# Shaping a minibinder against a CheY-subfamily response regulator

The target is a two-component response regulator of the CheY subfamily from Moorena, or possibly one domain of it.

Target sequence: MGINLDHEFIKPGAMNKTILLIENDKVLRSNFSDLLELEGFNVLTSDDGWLGLNLAKVVRPDLIICEINIPSLDGYELLQILRDRLKTAKTPFIFLTSQSKEDGYARAKELGANDYLTKPVDSRELLAAINQQLRILPLTSNRA

Starting binder sequence: MTLTPEQREARKERRKRRAANQAAFAAPLFGERAEEVVELMARYLMAPPEEREGLKRRALDVSPQNVYVQAFLAQLDEVVAQ

Co-folded model of the target and the binder:
């Protein structure tokens, strides 16, 4: 009843959910992480595809958000590898990228991406896509 | 968008706490002495600037060939520079 007030605030819908964000632009990476943390998610980041792949393997996040154009492994290569591994094959994966849907959506869908968002994205659109993949009910506290 | 000095300091502290938590989650990548590496990374984040290089060197010395420790320390440099 009052236990959450003693130690930390945890939003009900996001409790215990871990998101891996793979984004090479440090400003975008920091700002998206701030948004997701404020919404109650546990956030891990990577600035390249190789580190992102290895984090995904050992952490097994509940959802991955990935830019396509990143160093070492690009987002398509990363997704293909994750889908070929039993333990990560079903991990929800959202592209969040500057690449237009005309140029990238067909390839992303073929590889098994769960969603494809183009930058710029507003916070409500991003959070809605995340909640859909995690099957989290919308938080009513955001009405104010 | 312009933050006040108080808002900038709160953001820095939030980002440091997030980075420390991230290192703990990534510990399986850091090798056999991962707990020691994670502790040194957390101390690095909270240390004054003049102590940071020594803490980073100590973390590298635990696993000098570990590319994940190297990558994470580089990310921590970004966090403390913000």
């Amino acid at each position: 009843m009052g236990i959450n007030l003693d130690h930390e605030f945890i939003k009900p819908g996001a409790m215990n959910k871990t998101i891996l964000l793979i984004e090479n632009d440090k400003v975008l990476r920091s700002n998206f992480s701030d948004l997701l943390e404020l919404e109650g998610f546990n956030v891990l980041t990577s600035d390249d595809g190789w580190l992102g792949l290895n984090l995904a393997k050992v952490v097994r996040p509940d959802l991955i958000i990935c830019e396509i154009n990143i160093p070492s492994l690009d987002g398509y290569e990363l997704l293909q590898i994750l889908r070929d591994r039993l333990k990560t094959a079903k991990t929800p994966f959202i592209f969040l990228t500057s690449q237009s849907k005309e140029d990238g959506y067909a390839r992303a869908k073929e590889l098994g991406a769960n969603d494809y968002l183009t930058k710029p994205v507003d916070s409500r659109e991003l959070l809605a896509a995340i909640n859909q993949q995690l099957r989290i009910l919308p938080l009513t506290s955001n009405r104010a | 968008m312009t933050l006040t000095p108080e808002q900038r300091e709160a953001r820095k502290e939030r980002r440091k706490r997030r980075a420390a938590n991230q290192a703990a989650f990534a510990a399986p990548l850091f090798g056999e002495r991962a707990e020691e590496v994670v502790e040194l990374m957390a101390r690095y984040l909270m240390a004054p600037p003049e102590e940071r290089e020594g803490l980073k060197r100590r973390a590298l010395d635990v696993s000098p060939q570990n590319v994940y420790v190297q990558a994470f320390l580089a990310q921590l440099d970004e966090v403390v520079a913000q």

All structures and binding effects described here are computed rather than measured.

## The target's helix from W50 to V59

The first variant carries L29F. In the starting binder, L29 sits in helix 1 and packs against the target's N54, L55 and V58. With L29F, the binder is predicted to grip the target far worse. No reliable bound pose emerges, so the cause is uncertain, but a rigid ring may not fit where the smaller leucine does. The starting design remains the template, meaning the best design so far, on which the next variant is built.

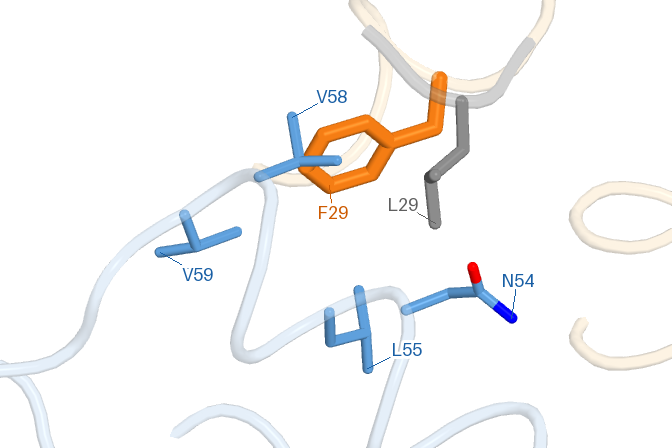
L29F, with the old side chain in gray, the new one in orange and the target's N54, L55, V58 and V59 in blue. Throughout, dashed lines are the polar contacts of just the one model drawn; the text counts only contacts that most of the models share.

The next variant pairs R11Y in helix 1 with Y68M in helix 4. In the template, R11 only grazes the target's D34, while Y68 lies against the target's W50 and N54 and hydrogen bonds to N54. This variant is predicted to engage the target less strongly than the template does, and neither mutation is kept.

Y11 packs against the target's D34 and L38, and M68 preserves the tyrosine's packing but not its hydrogen bond. Elsewhere, binder Q75 gains a hydrogen bond to the backbone of target D47, and binder Q82 loses its bond to target S30. Removing either a positive charge near an aspartate or a hydroxyl near an asparagine could be costly, and the pair does not separate these effects.

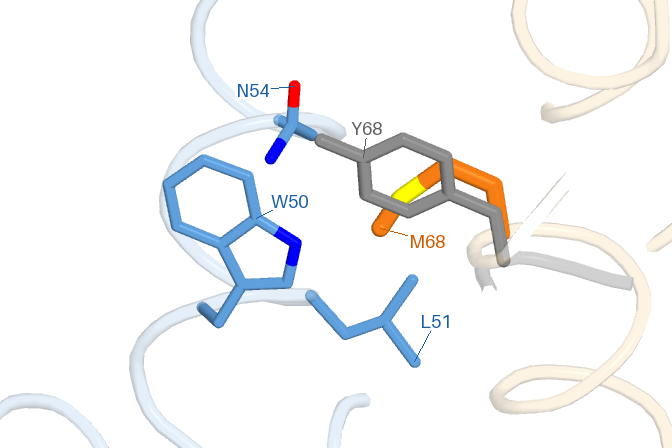
Y68M beside the target's W50, L51 and N54.

## The target's acidic patches

R14N replaces a helix 1 arginine that makes only glancing contact with the target's D34, E37 and L38. The mutation greatly weakens predicted binding, so the template keeps R14. The variant cannot be placed on the target with confidence, and the arginine's light contacts do not explain so large an effect. One possibility is that its positive charge attracts the acidic D34 and E37 without a steady salt bridge.

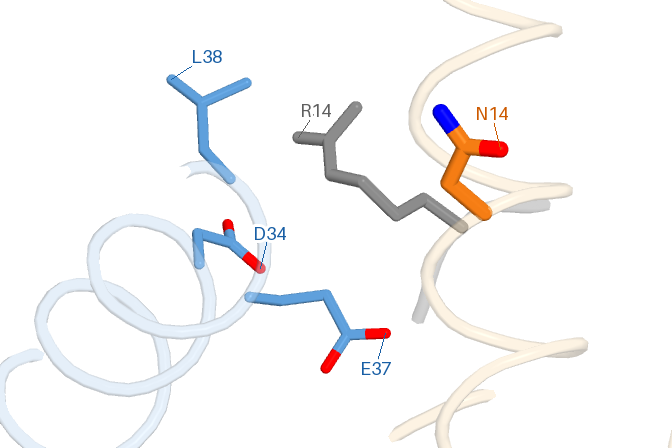
R14N near the target's D34, E37 and L38.

R14E puts a negative charge in place of the same arginine, at the fringe of the target's D34, E37 and L38. If it is introduced, binding is expected to weaken sharply. Again there is no trustworthy pose. Glutamate could repel the nearby carboxylates, but since neutral asparagine also fares badly, loss of the arginine is the simpler inference. The template is unchanged.

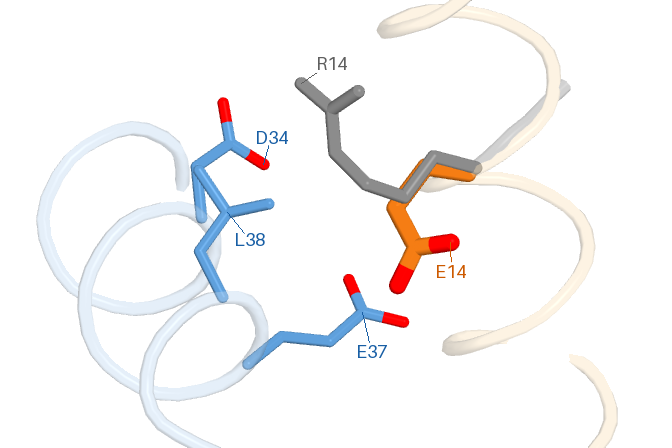
R14E, laid onto the template's pose, with the target's D34, E37 and L38.

A74R lengthens a helix 4 residue that has no lasting contact with the target. There is reason to expect that this mutation makes binding stronger, and it joins the template. R74 forms salt bridges with D47 and D48 in a target loop. Nearby, binder F72 now packs against target L51, and binder Q75 rests on target D47 and hydrogen bonds to its backbone. The long, positive side chain probably reaches charges that alanine cannot, and may help its neighbours settle against the target.

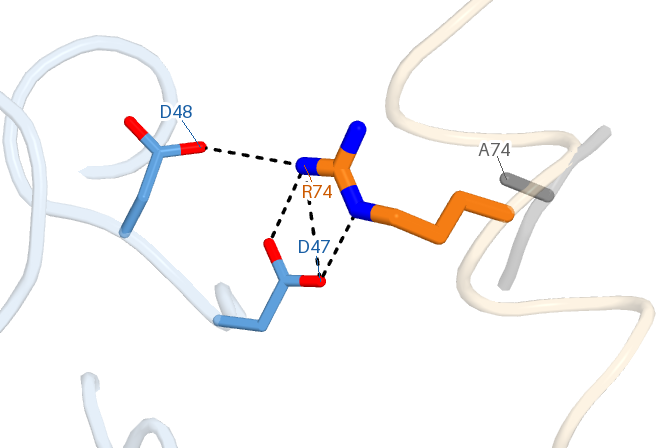
A74R with the target's D47 and D48.

## The nonpolar surface around the target's L44, L51 and L55

F25H changes a helix 1 ring that lies against the target's N42 and L44. With F25H, the binder is predicted to grip the target about as well as before. H25 retains the contact with L44 but not with N42. A smaller, more polar ring appears to do a similar job, which suggests that the position does not depend on phenylalanine in particular. The mutation is not carried forward.

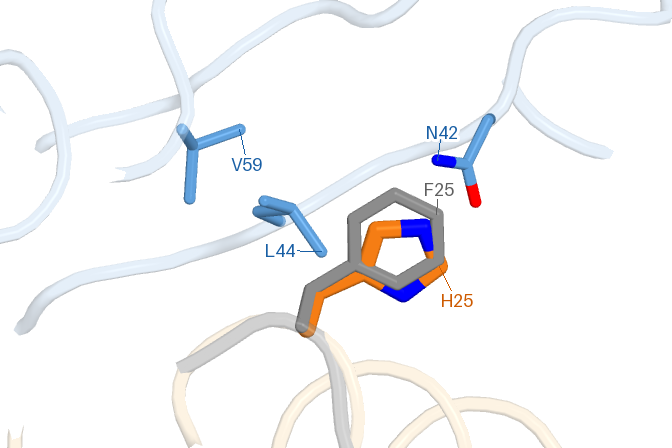
F25H among the target's N42, L44 and V59.

L29F is now made in the template containing R74, where the leucine still meets the target's N54, L55 and V58. The variant is computed to engage the target far less strongly than the template does, so L29 stays. This time a pose is available: F29 touches N54 and V58 but no longer L55, and binder Q75 loses its hydrogen bond to the backbone of target D47. Both tests of L29F suggest that this site needs leucine's shape, and that a larger hydrophobic group is no substitute.

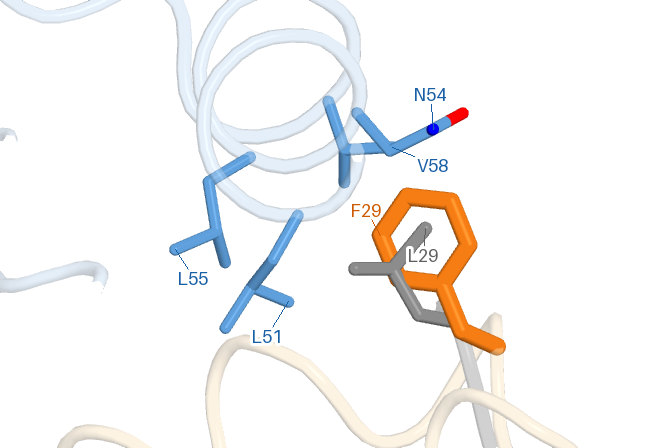
L29F with the target's L51, N54, L55 and V58.

A71I enlarges a helix 4 alanine that just brushes the target's L51. The mutation severely weakens modelled binding and is left out. Despite its size, I71 makes no more than the same light contact, and binder Q75 again loses its bond to the backbone of target D47. The branched side chain may keep helix 4 from seating closely. A residue with little contact does not necessarily have room to grow.

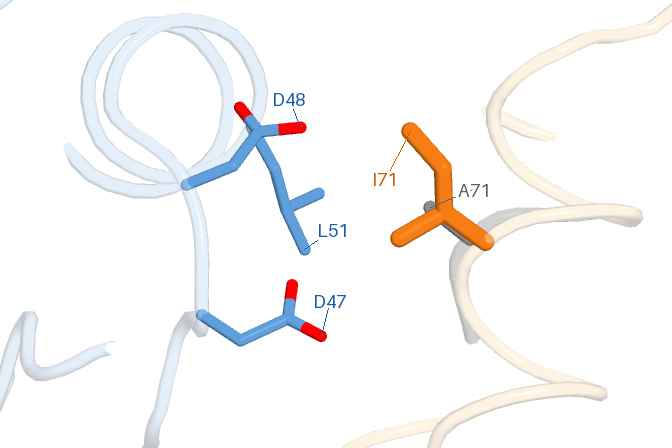
A71I near the target's D47, D48 and L51.

## Facing the target's E37 and its W50 helix

N21R and Y68K come together. In the template, N21 of helix 1 hydrogen bonds to the target's N42, and Y68 of helix 4 both packs against and hydrogen bonds to the target's N54. If the pair is introduced, binding is predicted to improve, and both mutations enter the template.

R21 trades the N42 bond for a salt bridge with target E37, while K68 lies along target W50 and N54. Binder V67 gains packing on W50, and binder Q75 gains a hydrogen bond to target T45. In exchange, binder F72 leaves target L51 and L55, and binder Q82 loses its bond to target S30. The new charge pair plausibly helps, as might a lysine beside a tryptophan ring, but neither mutation can be credited alone.

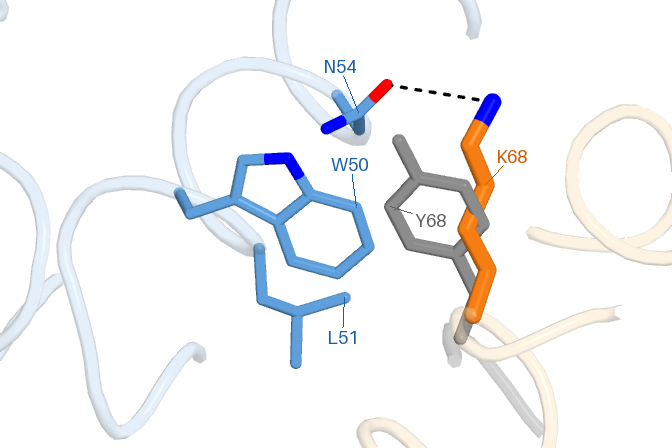
Y68K beside the target's W50, L51 and N54.

Another variant combines R18V and A71V. R18, in helix 1, packs against the target's S33 and E37 and forms salt bridges with D34 and E37, while A71 now rests on the target's L51. There is reason to expect that this pair makes binding much weaker, and the template stays as it is. No dependable pose is found. Valine cannot reproduce the arginine's salt bridges, and at position 71 it is branched like the unfavorable isoleucine, so either mutation or both could be responsible.

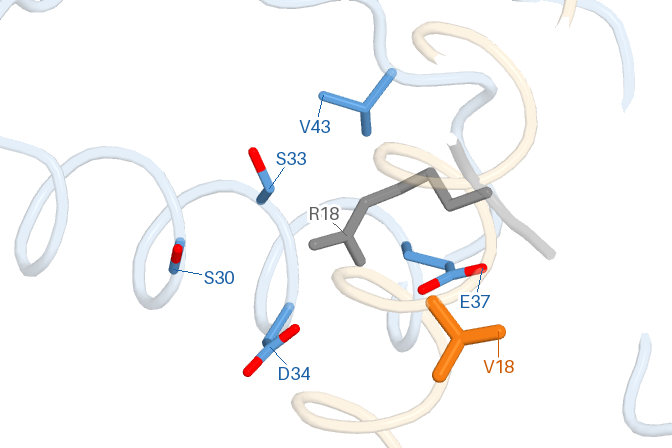
R18V, laid onto the template's pose, with the target's S30, S33, D34, E37 and V43.

## The target's strand from V43 to S46

Q22F replaces a helix 1 glutamine that lies against the target's L44 and hydrogen bonds to T45. With Q22F, the binder's predicted grip is far worse, so Q22 is retained. The complex is too uncertain to show new contacts. Phenylalanine's side chain cannot make glutamine's hydrogen bonds, and its ring may be too bulky this close to the strand.

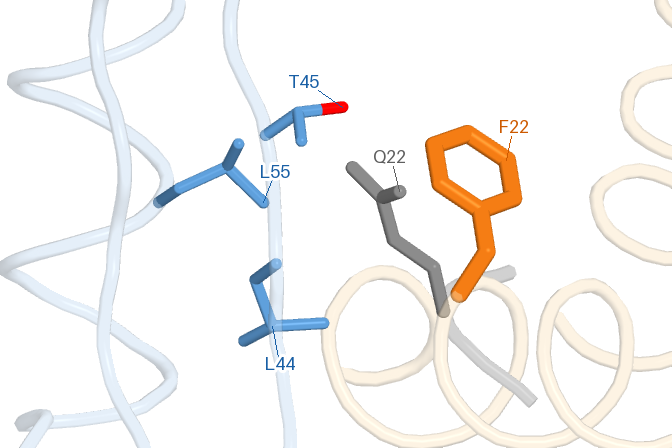
Q22F, laid onto the template's pose, with the target's L44, T45 and L55.

Q75Y alters a helix 4 residue that packs along the target's T45, S46 and D47, hydrogen bonding to the T45 side chain and to the backbone of T45 and S46. The variant is predicted to engage the target much less strongly than the template does and is set aside. It has no reliable pose. A glutamine amide can donate and accept hydrogen bonds at close range, a geometry that tyrosine, with its hydroxyl at the far end of a ring, probably cannot match.

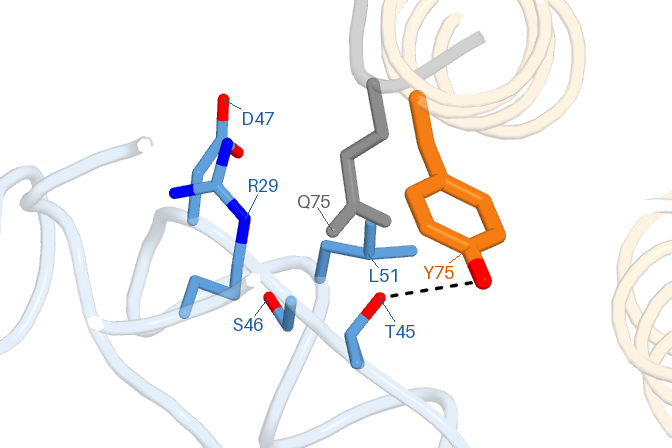
Q75Y with the target's R29, T45, S46, D47 and L51.

F25M returns to the helix 1 phenylalanine, which in the current template only skims the target's T18, L44 and V59. The mutation strengthens predicted binding and becomes part of the template. M25 packs against L44, and binder Q75 gains a hydrogen bond to target R29. Flexible methionine may follow this surface better than a flat ring does. That would fit the lack of gain from histidine, although F25H was made in an earlier template.

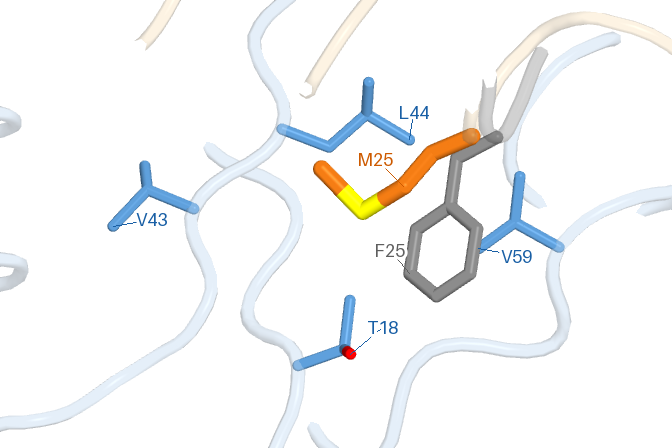
F25M among the target's T18, V43, L44 and V59.

Q22S shortens the glutamine, which here packs against the target's L44 and hydrogen bonds to T45 and the backbone of V43. If it is introduced, binding is expected to stay about the same, and the template keeps Q22. S22 preserves only the bond to V43. Binder M25 shifts from target L44 to N42, and binder R14 gains packing on target E37. Together with Q22F, this suggests that the position tolerates a smaller polar residue that still bonds to the strand, but not a bulky ring.

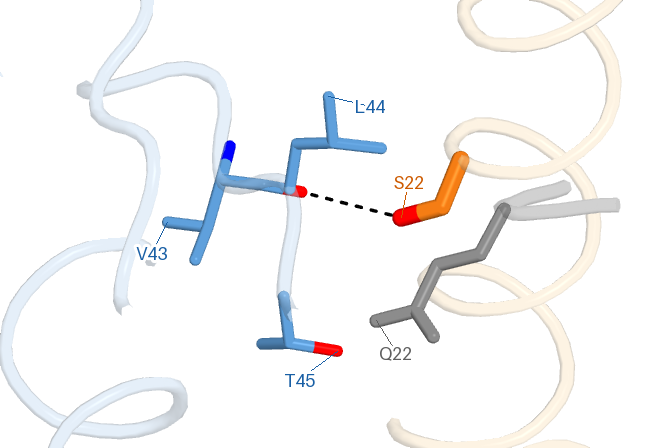
Q22S beside the target's V43, L44 and T45.

## Beside the target's D34 and W50

R11H changes the helix 1 arginine that lightly touches the target's D34. There is reason to expect that it makes binding weaker, so R11 remains. H11 has no persistent target contact, and binder R15 loses its hydrogen bond to target N31. The earlier variant containing R11Y also lost ground, which is consistent with a benefit from positive charge here, though only R11H tests the position alone.

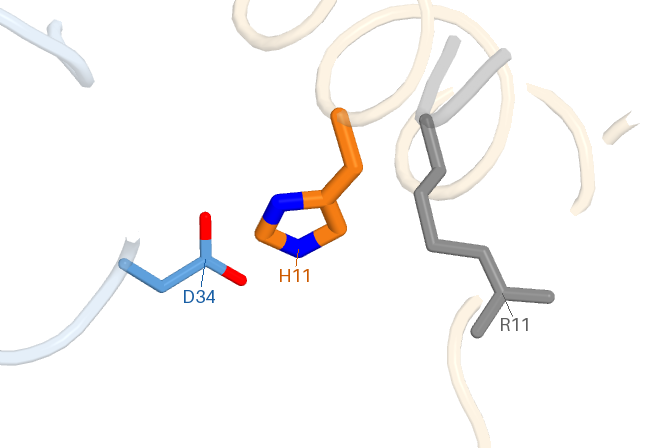
R11H near the target's D34.

V67F places a ring where a helix 4 valine rests against the target's W50. With V67F, the binder is predicted to grip the target about the same, and the template keeps valine. F67 makes only slight contact with W50, and binder K68 loses a hydrogen bond to target N54. The ring apparently does not stack usefully on the tryptophan, and the contacts do not explain why these losses cost so little.

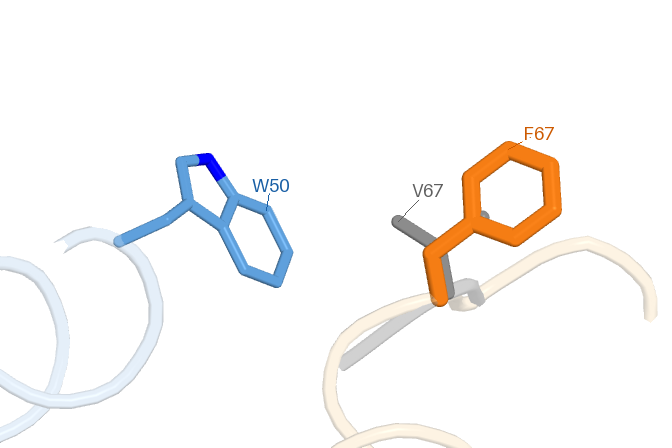
V67F beside the target's W50.

## The whole interface

The best design overall is the template carrying N21R, F25M, Y68K and A74R. It is predicted to bind far better than the starting design, and its interface is modelled with confidence.

Final binder sequence: MTLTPEQREARKERRKRRAARQAAMAAPLFGERAEEVVELMARYLMAPPEEREGLKRRALDVSPQNVKVQAFLRQLDEVVAQ

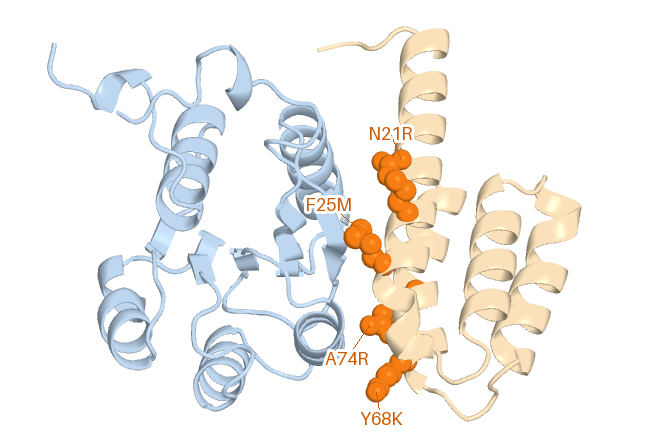
The final complex, with the target in pale blue, the binder in pale orange and the side chains that differ from the start as orange spheres.

The predictions favor positive side chains opposite the target's acidic patches. On binder helix 1, R15, R18 and R21 form the salt bridges to the patch made by target D34 and E37, and binder R11 and especially R14 are worth keeping despite their light contacts. On helix 4, R74 pairs with target D47 and D48.

Along the target's strand, they favor hydrogen-bonding side chains: glutamine at binder position 75, and glutamine or serine at 22. The nonpolar surface is best served by modest or flexible binder residues, with M25 on target L44, L29 on target L55 and V58, and a small A71 against target W50 and L51. Binder V67 and K68 also cover W50, although the lysine is supported only in combination with R21.

The changes to avoid, by these predictions, are removing arginines from the target-facing side of helix 1, placing aromatic rings at binder positions 22, 29 or 75, and putting a larger, branched side chain at 71.